# Mutating a minibinder against a Mesorhizobium response regulator

The target is a two-component system response regulator from Mesorhizobium sp. 131-2-5.

Target sequence: MMSNESIGILIVEDNRTNRMLMEMLVGQIPNCVVTSYPAPADVLRDLPSISFDLGIVDYQMPGINGIELIEHIRSDRRFADTPFVMVTADGDASTRMDAIHAGAIEFLHKPIEPWSSRLAQETW

Starting binder: DNFFKKLFKYYKKLKKLFDDDKSSRKEKVDAIKDFIKYLFEFINEEDPSDEEDIEEFLEILEEFNELLEEFEEEEEED

In silico complex, binder last:
Amino acid sequence: MMSNESIGILIVEDNRTNRMLMEMLVGQIPNCVVTSYPAPADVLRDLPSISFDLGIVDYQMPGINGIELIEHIRSDRRFADTPFVMVTADGDASTRMDAIHAGAIEFLHKPIEPWSSRLAQETW
Amino acid sequence: DNFFKKLFKYYKKLKKLFDDDKSSRKEKVDAIKDFIKYLFEFINEEDPSDEEDIEEFLEILEEFNELLEEFEEEEEED
Repeated sequence: MMSNESIGILIVEDNRTNRMLMEMLVGQIPNCVVTSYPAPADVLRDLPSISFDLGIVDYQMPGINGIELIEHIRSDRRFADTPFVMVTADGDASTRMDAIHAGAIEFLHKPIEPWSSRLAQETW
Repeated sequence: DNFFKKLFKYYKKLKKLFDDDKSSRKEKVDAIKDFIKYLFEFINEEDPSDEEDIEEFLEILEEFNELLEEFEEEEEED
């Protein structure tokens, strides 16, 4: 049987509606398997037993923020070169520089909650 | 309409890479990263007053709308 190895994508987002939207959008990508968590602590608890190739991490989360989470994950040699995309509500230049230093590749604006509301109201 | 064409161009590139046995895992991951970047940039940059882009975007969102309604009916976040 031909090997059709899936690409693992980690999503960390504390808002349930935003997390579900991210799962749906990213889940449209062929041959991808999404694993999502609502909190950094859940990721760190499971880190020894999970595997992924790309991470999408919200910056503002309770406890530790997305930059701190990426730094911790990258200290594990399995993920030293793993790319991360950070999602934030605002494009603060200081936050962007800190994300780059933590190894995040991209820094995206977060509009997802407004889109969820529009979806419920606009599709009639 | 250039933005939608770029988005679909990247989506087609992704499908072609996964059909190609020669592409490496790193190439696939990089292409996925680029697609996600363009998807989020599209969402962030679209202005509701642009009717052409709204119609095209609404087609994409209709598939997700039914799922969102089911989740909203089940439970609040608390």

All structures and binding effects here are computed predictions, not experimental measurements.

## The binder's three helices

The first mutant is L14K + K37L + L67M, one mutation in each helix. The starting binder has no reliable pose, so the old residues have no assignable contacts. The prediction comes out about level, the mutant cannot be placed either, and the start remains the incumbent.

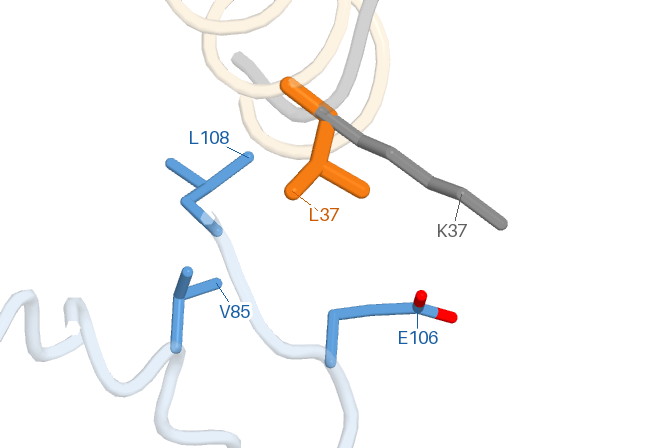
K37L near target V85, E106 and L108, with the old side chain gray, the new one orange and target residues blue. These views use one predicted model apiece and draw its polar contacts as dashes; only those that persist from model to model count as bonds in the text.

Next is L14I alone, at a helix 1 position with no known partner. It comes out ahead in the prediction and becomes the incumbent. There is now a pose, with I14 against target I29. Isoleucine branches closer to the backbone than leucine, which may suit this greasy loop residue better.

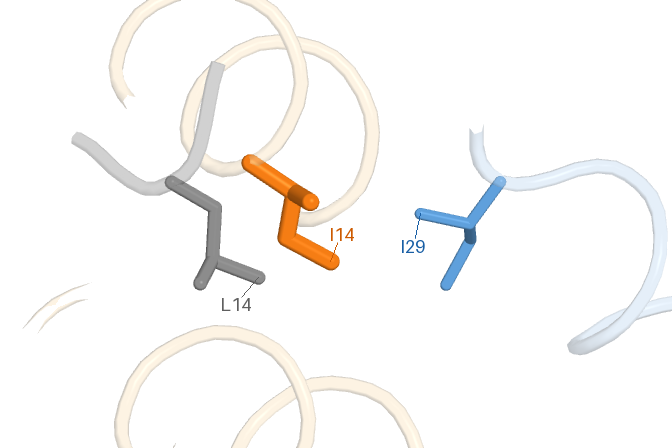
L14I beside target I29.

## Around the target's Q28 and P30

Y11M + L68I changes a helix 1 tyrosine lying on target I29 and P30 and a helix 3 leucine on target Q28. The prediction is essentially tied, so the incumbent stays. M11 keeps only P30, I68 keeps Q28, and the binder shifts, trading some contacts for others. Position 11 apparently does not need a ring.

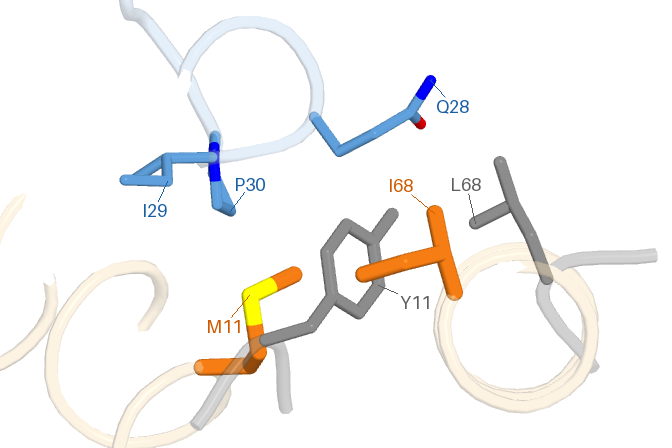
Y11M + L68I with target Q28, I29 and P30.

In K15N + L61D, the lysine rests on target P30, and the helix 3 leucine covers target L21, M24 and L25. Again the prediction barely moves, and neither mutation is kept. N15 only grazes P30, while D61 retains M24 and hydrogen-bonds to Q28. That bond may offset the lost hydrophobic contact.

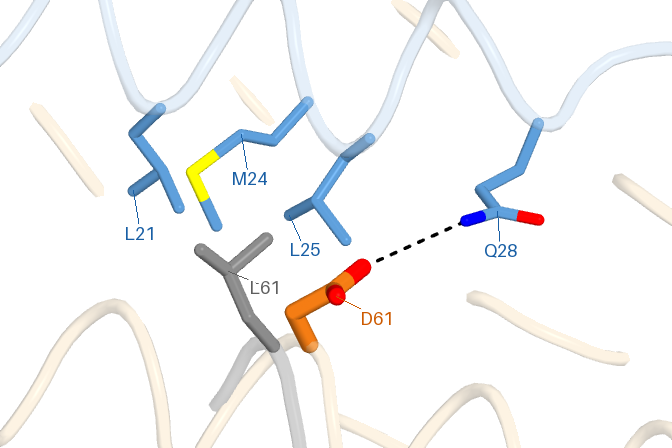
L61D with target L21, M24, L25 and Q28.

Y11L + K15R + K33A + D50S revisits both P30 contacts. It also removes K33 in helix 2, which lies against target L54, V85 and E106 and forms a salt bridge with E106, while D50 has no lasting partner. This mutant comes out ahead in the prediction, and all four mutations carry forward. L11 and R15 sit on P30, A33 touches only L54, and S50 stays free. As the pose shifts, binder I32 and I36 reach target I29. Alanine may let helix 2 settle more comfortably, but Y11M + L68I made the same contacts without gaining, so the cause is unclear.

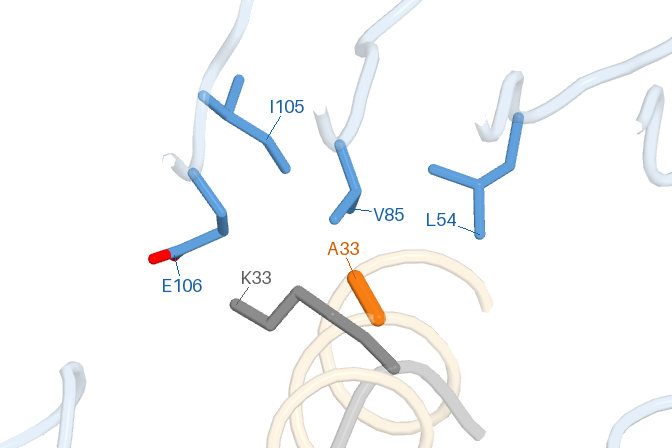
K33A with target L54, V85, I105 and E106.

## The target's N-terminus and the binder's loop

F18Q replaces a helix 1 ring that lies across target E5, I7 and N31. The prediction puts it behind the incumbent. Q18 hydrogen-bonds to target N31 and the P30 backbone, but leaves E5 and I7, and the shifted binder loses the salt bridges from its R25 and K28 to E5. Those hydrogen bonds seem poor compensation for a broad aromatic face.

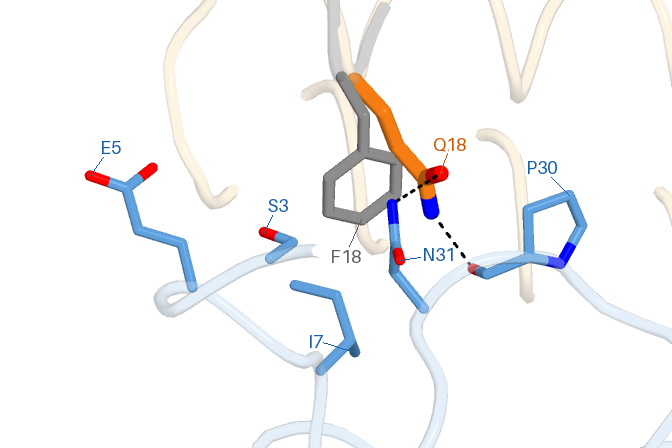
F18Q with target S3, E5, I7, P30 and N31.

Then comes L11N + F35I + N44D. L11 contacts target P30, F35 in helix 2 contacts target I29, and N44, in the loop after helix 2, brushes target K110 and I112. The mutant falls far behind in the prediction. The pose moves, though N11 still meets P30 and adds a hydrogen bond to the Q28 backbone, I35 keeps I29, and D44 skims P111 and I112. Less hydrophobic bulk around I29 and P30 is a plausible cause, but no mutation is isolated.

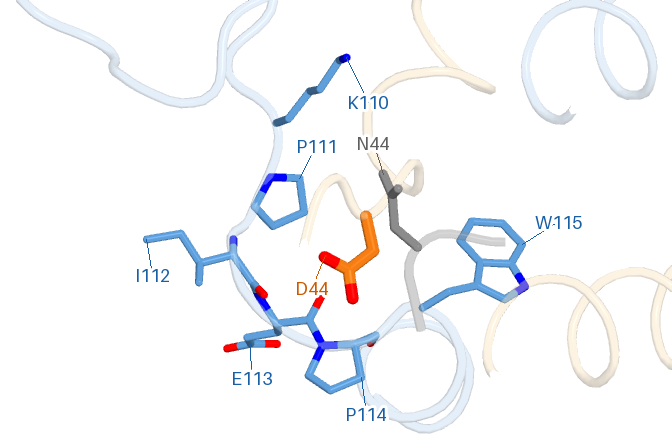
N44D beside the target stretch from K110 to W115.

## The target's M24 helix and neighboring strands

F4R + L58V alters a helix 1 residue with no steady partner and a helix 3 leucine touching target M24. It comes out ahead in the prediction and takes over as incumbent. R4 stays off the target, while V58 reaches M24, L25 and Q28. In the adjusted pose, binder I54 takes up L25 as binder L61 lets go. Valine may allow a closer fit between the helices, although replacing an unused hydrophobic ring could also help.

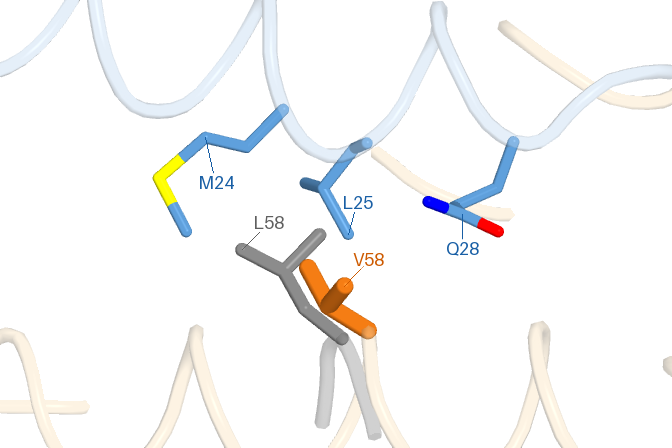
L58V with target M24, L25 and Q28.

V29Y + I36T + F40I + L61M changes three residues along helix 2: V29 on target I7 and D53, I36 on target I29 and I56, and F40 on target V87. L61 now sits on target Q28. The result lands far behind in the prediction, with no dependable pose left. Tyrosine could crowd the strand at I7, and threonine brings a hydroxyl into a greasy site, but these are guesses.

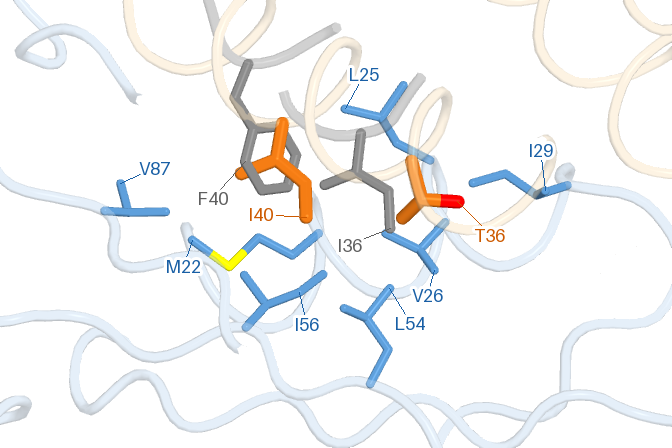
F40I and I36T, laid onto the earlier design's pose, with target M22, L25, V26, I29, L54, I56 and V87.

## The target's C-terminal region

In N44K + S49T + L67E, N44 just reaches target K110 and P111, and the two helix 3 residues have no regular contacts. The prediction comes out about even, leaving the incumbent in place. K44 finds target H109, T49 grazes target W115, and E67 touches nothing consistently. These peripheral contacts seem to add little.

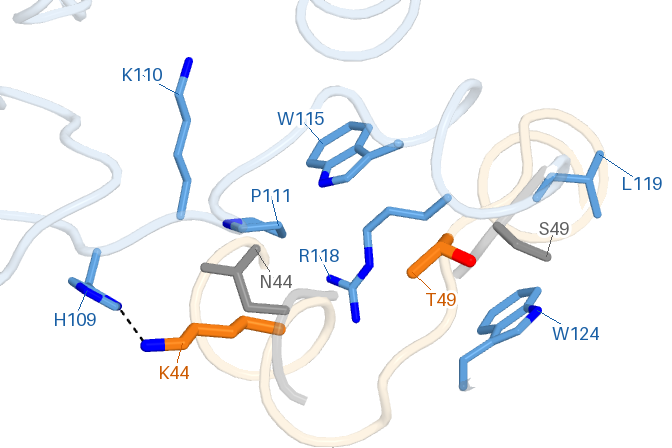
N44K and S49T, with the old binder laid onto the new pose, near target H109, K110, P111 and W115.

S49T is then tested alone, replacing the same unengaged serine. It is neither ahead nor behind in the prediction and is dropped. T49 skims target R118, L119 and E122, probably too lightly for an extra methyl to matter.

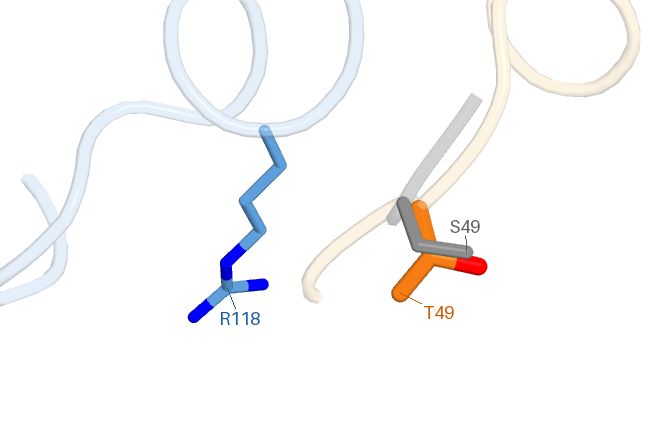
S49T near target R118, with the old binder laid onto the new pose.

F3Y + N44K + E51V combines the loop mutation with changes at F3, which has no stable contact, and E51, which brushes target T17 and L21 from helix 3. This one comes out ahead in the prediction and is the new incumbent. Y3 lies on target L119 and E122, K44 on target E113, P114 and W115, and V51 on target M20 and L21. Binder F40 also gains target L25 while leaving V87. Valine should suit that hydrophobic helix better than glutamate, and lysine complements the acidic E113. Still, N44K brought no gain in its earlier combination, so the credit cannot be divided.

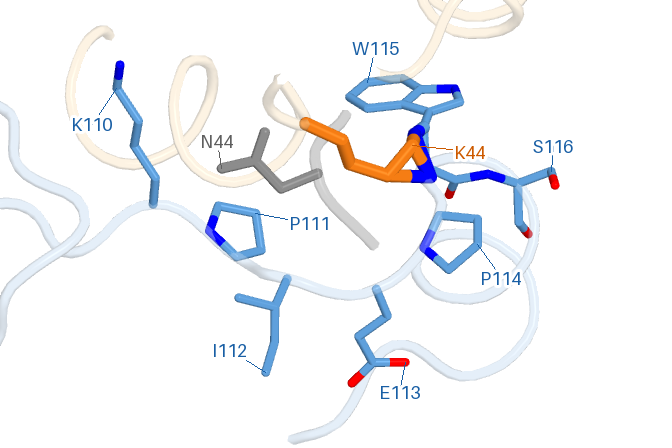
N44K beside the target stretch from K110 to S116.

E41F + I43M removes a salt bridge from the end of helix 2 to target R118 and swaps a loop isoleucine nestled among target N18, L21, M22 and L25. The prediction places it far behind. F41 lies against R118, M43 keeps only L21 and M22, and the binder shifts, pulling its L11 and I14 off the target's I29–P30 loop. Flexible methionine may fill the site less well than branched isoleucine, though F41 could also be responsible.

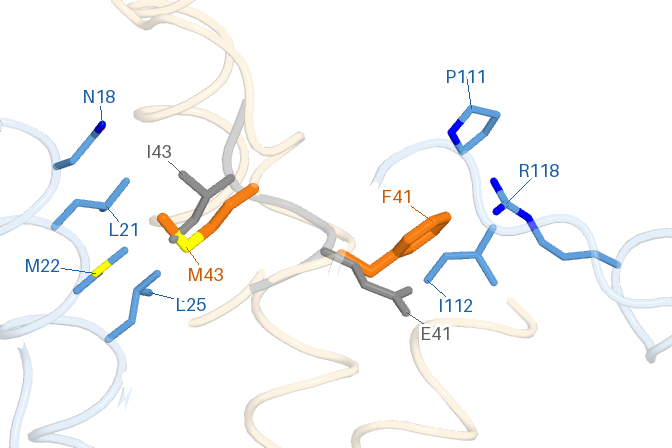
I43M and E41F with target N18, L21, M22, L25 and R118.

## The target's L119 and E122

Y3H + E62Y changes the tyrosine on target L119 and E122, plus a helix 3 glutamate that hydrogen-bonds to target Q28. It too comes out far behind in the prediction. Neither new residue holds a contact, and the shifted binder loses the hold of its I14 and R15 on the I29–P30 loop. Either lost attachment could have let it move.

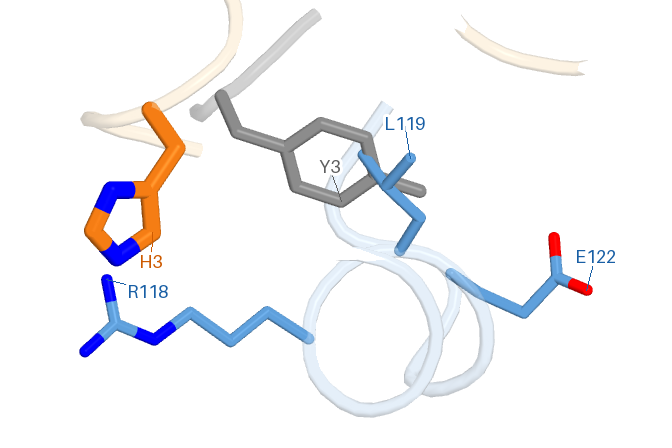
Y3H with target R118, L119 and E122.

Y3F + K28E + A33T returns to that tyrosine. It also changes K28, salt-bridged to target E5 from helix 2, and A33, which sits on target L54. In the prediction, the mutant trails the incumbent by a wide margin. F3 keeps L119 but not E122, E28 merely grazes target I7, and T33 stays on L54. The pose shifts and binder I14 again leaves its loop contacts. Repulsion between E28 and E5 is a reasonable suspect, but the missing hydroxyl or bulkier residue 33 may contribute.

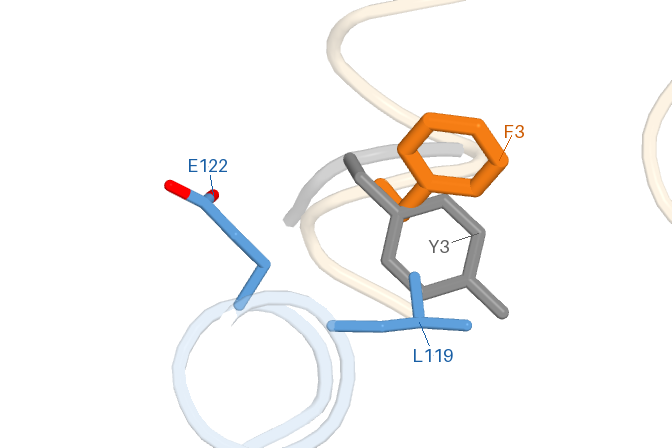
Y3F with target L119 and E122.

## Where helix 2 meets the loop

F40T + E41R + K44R + E55L replaces F40, which contacts target M22, L25, V26, I56 and L108, along with the E41 bridge to target R118. K44 lies on target E113 to W115, and E55 in helix 3 brushes target M24. The prediction comes out roughly level, and the incumbent stands. T40 only skims M22 and L108, R41 has no steady partner, R44 moves to P111, and L55 covers L21 and M24. The leucine may make up for the losses. Either way, F40 and the E41 bridge are dispensable in this combination.

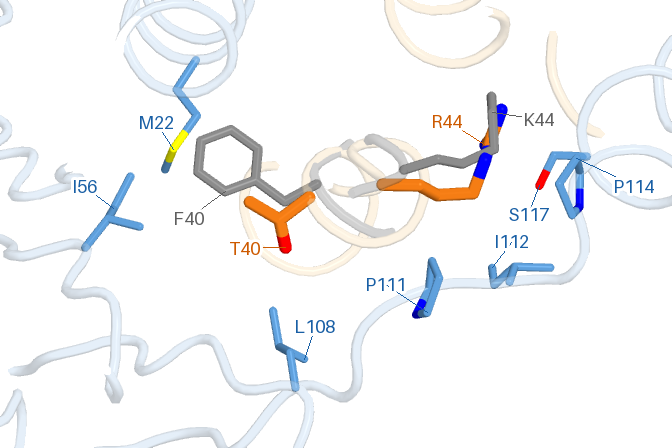
K44R and F40T with target M22, I56, L108, P111, I112 and P114.

## What the target wants

The best design overall is the one reached with F3Y + N44K + E51V. It comes out far ahead of the start in the prediction, with a confidently modelled interface.

Final binder: DNYRKKLFKYLKKIRKLFDDDKSSRKEKVDAIADFIKYLFEFIKEEDPSSVEDIEEFVEILEEFNELLEEFEEEEEED

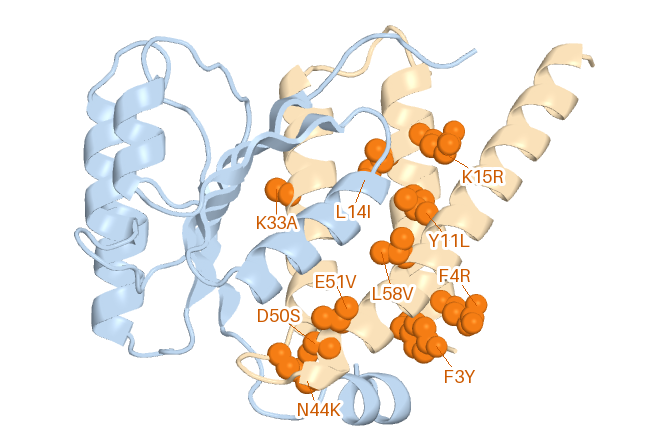
The final complex, with the target pale blue, the binder pale orange and side chains that differ from the start as orange spheres.

The predictions favor hydrophobic cover over the target's I29–P30 loop, supplied by binder L11, I14, I32, F35 and I36, and a ring at binder position 18 across target E5, I7 and N31. Single mutations directly support only I14 and F18, so the other preferences are more tentative.

Along the target helix from M20 to L25, the predictions favor branched hydrophobic residues such as binder I43, V51, I54 and V58. Binder F40 lies between that helix and the strands, but can be traded away alongside other changes. A small residue at binder position 33 appears to suit target L54.

At the edges, the favored design places binder R25 and K28 by the acidic target E5, Y3 on target L119 and E122, K44 by target E113 to W115, and E62 where it can hydrogen-bond to target Q28.

The predictions argue against swapping the ring at position 18 for glutamine's hydrogen bonds, putting a negative charge opposite E5, or reshaping several hydrophobic contacts of helix 2 at once. They also warn against changes that pull helix 1 off the I29–P30 loop, a movement shared by several of the largest setbacks.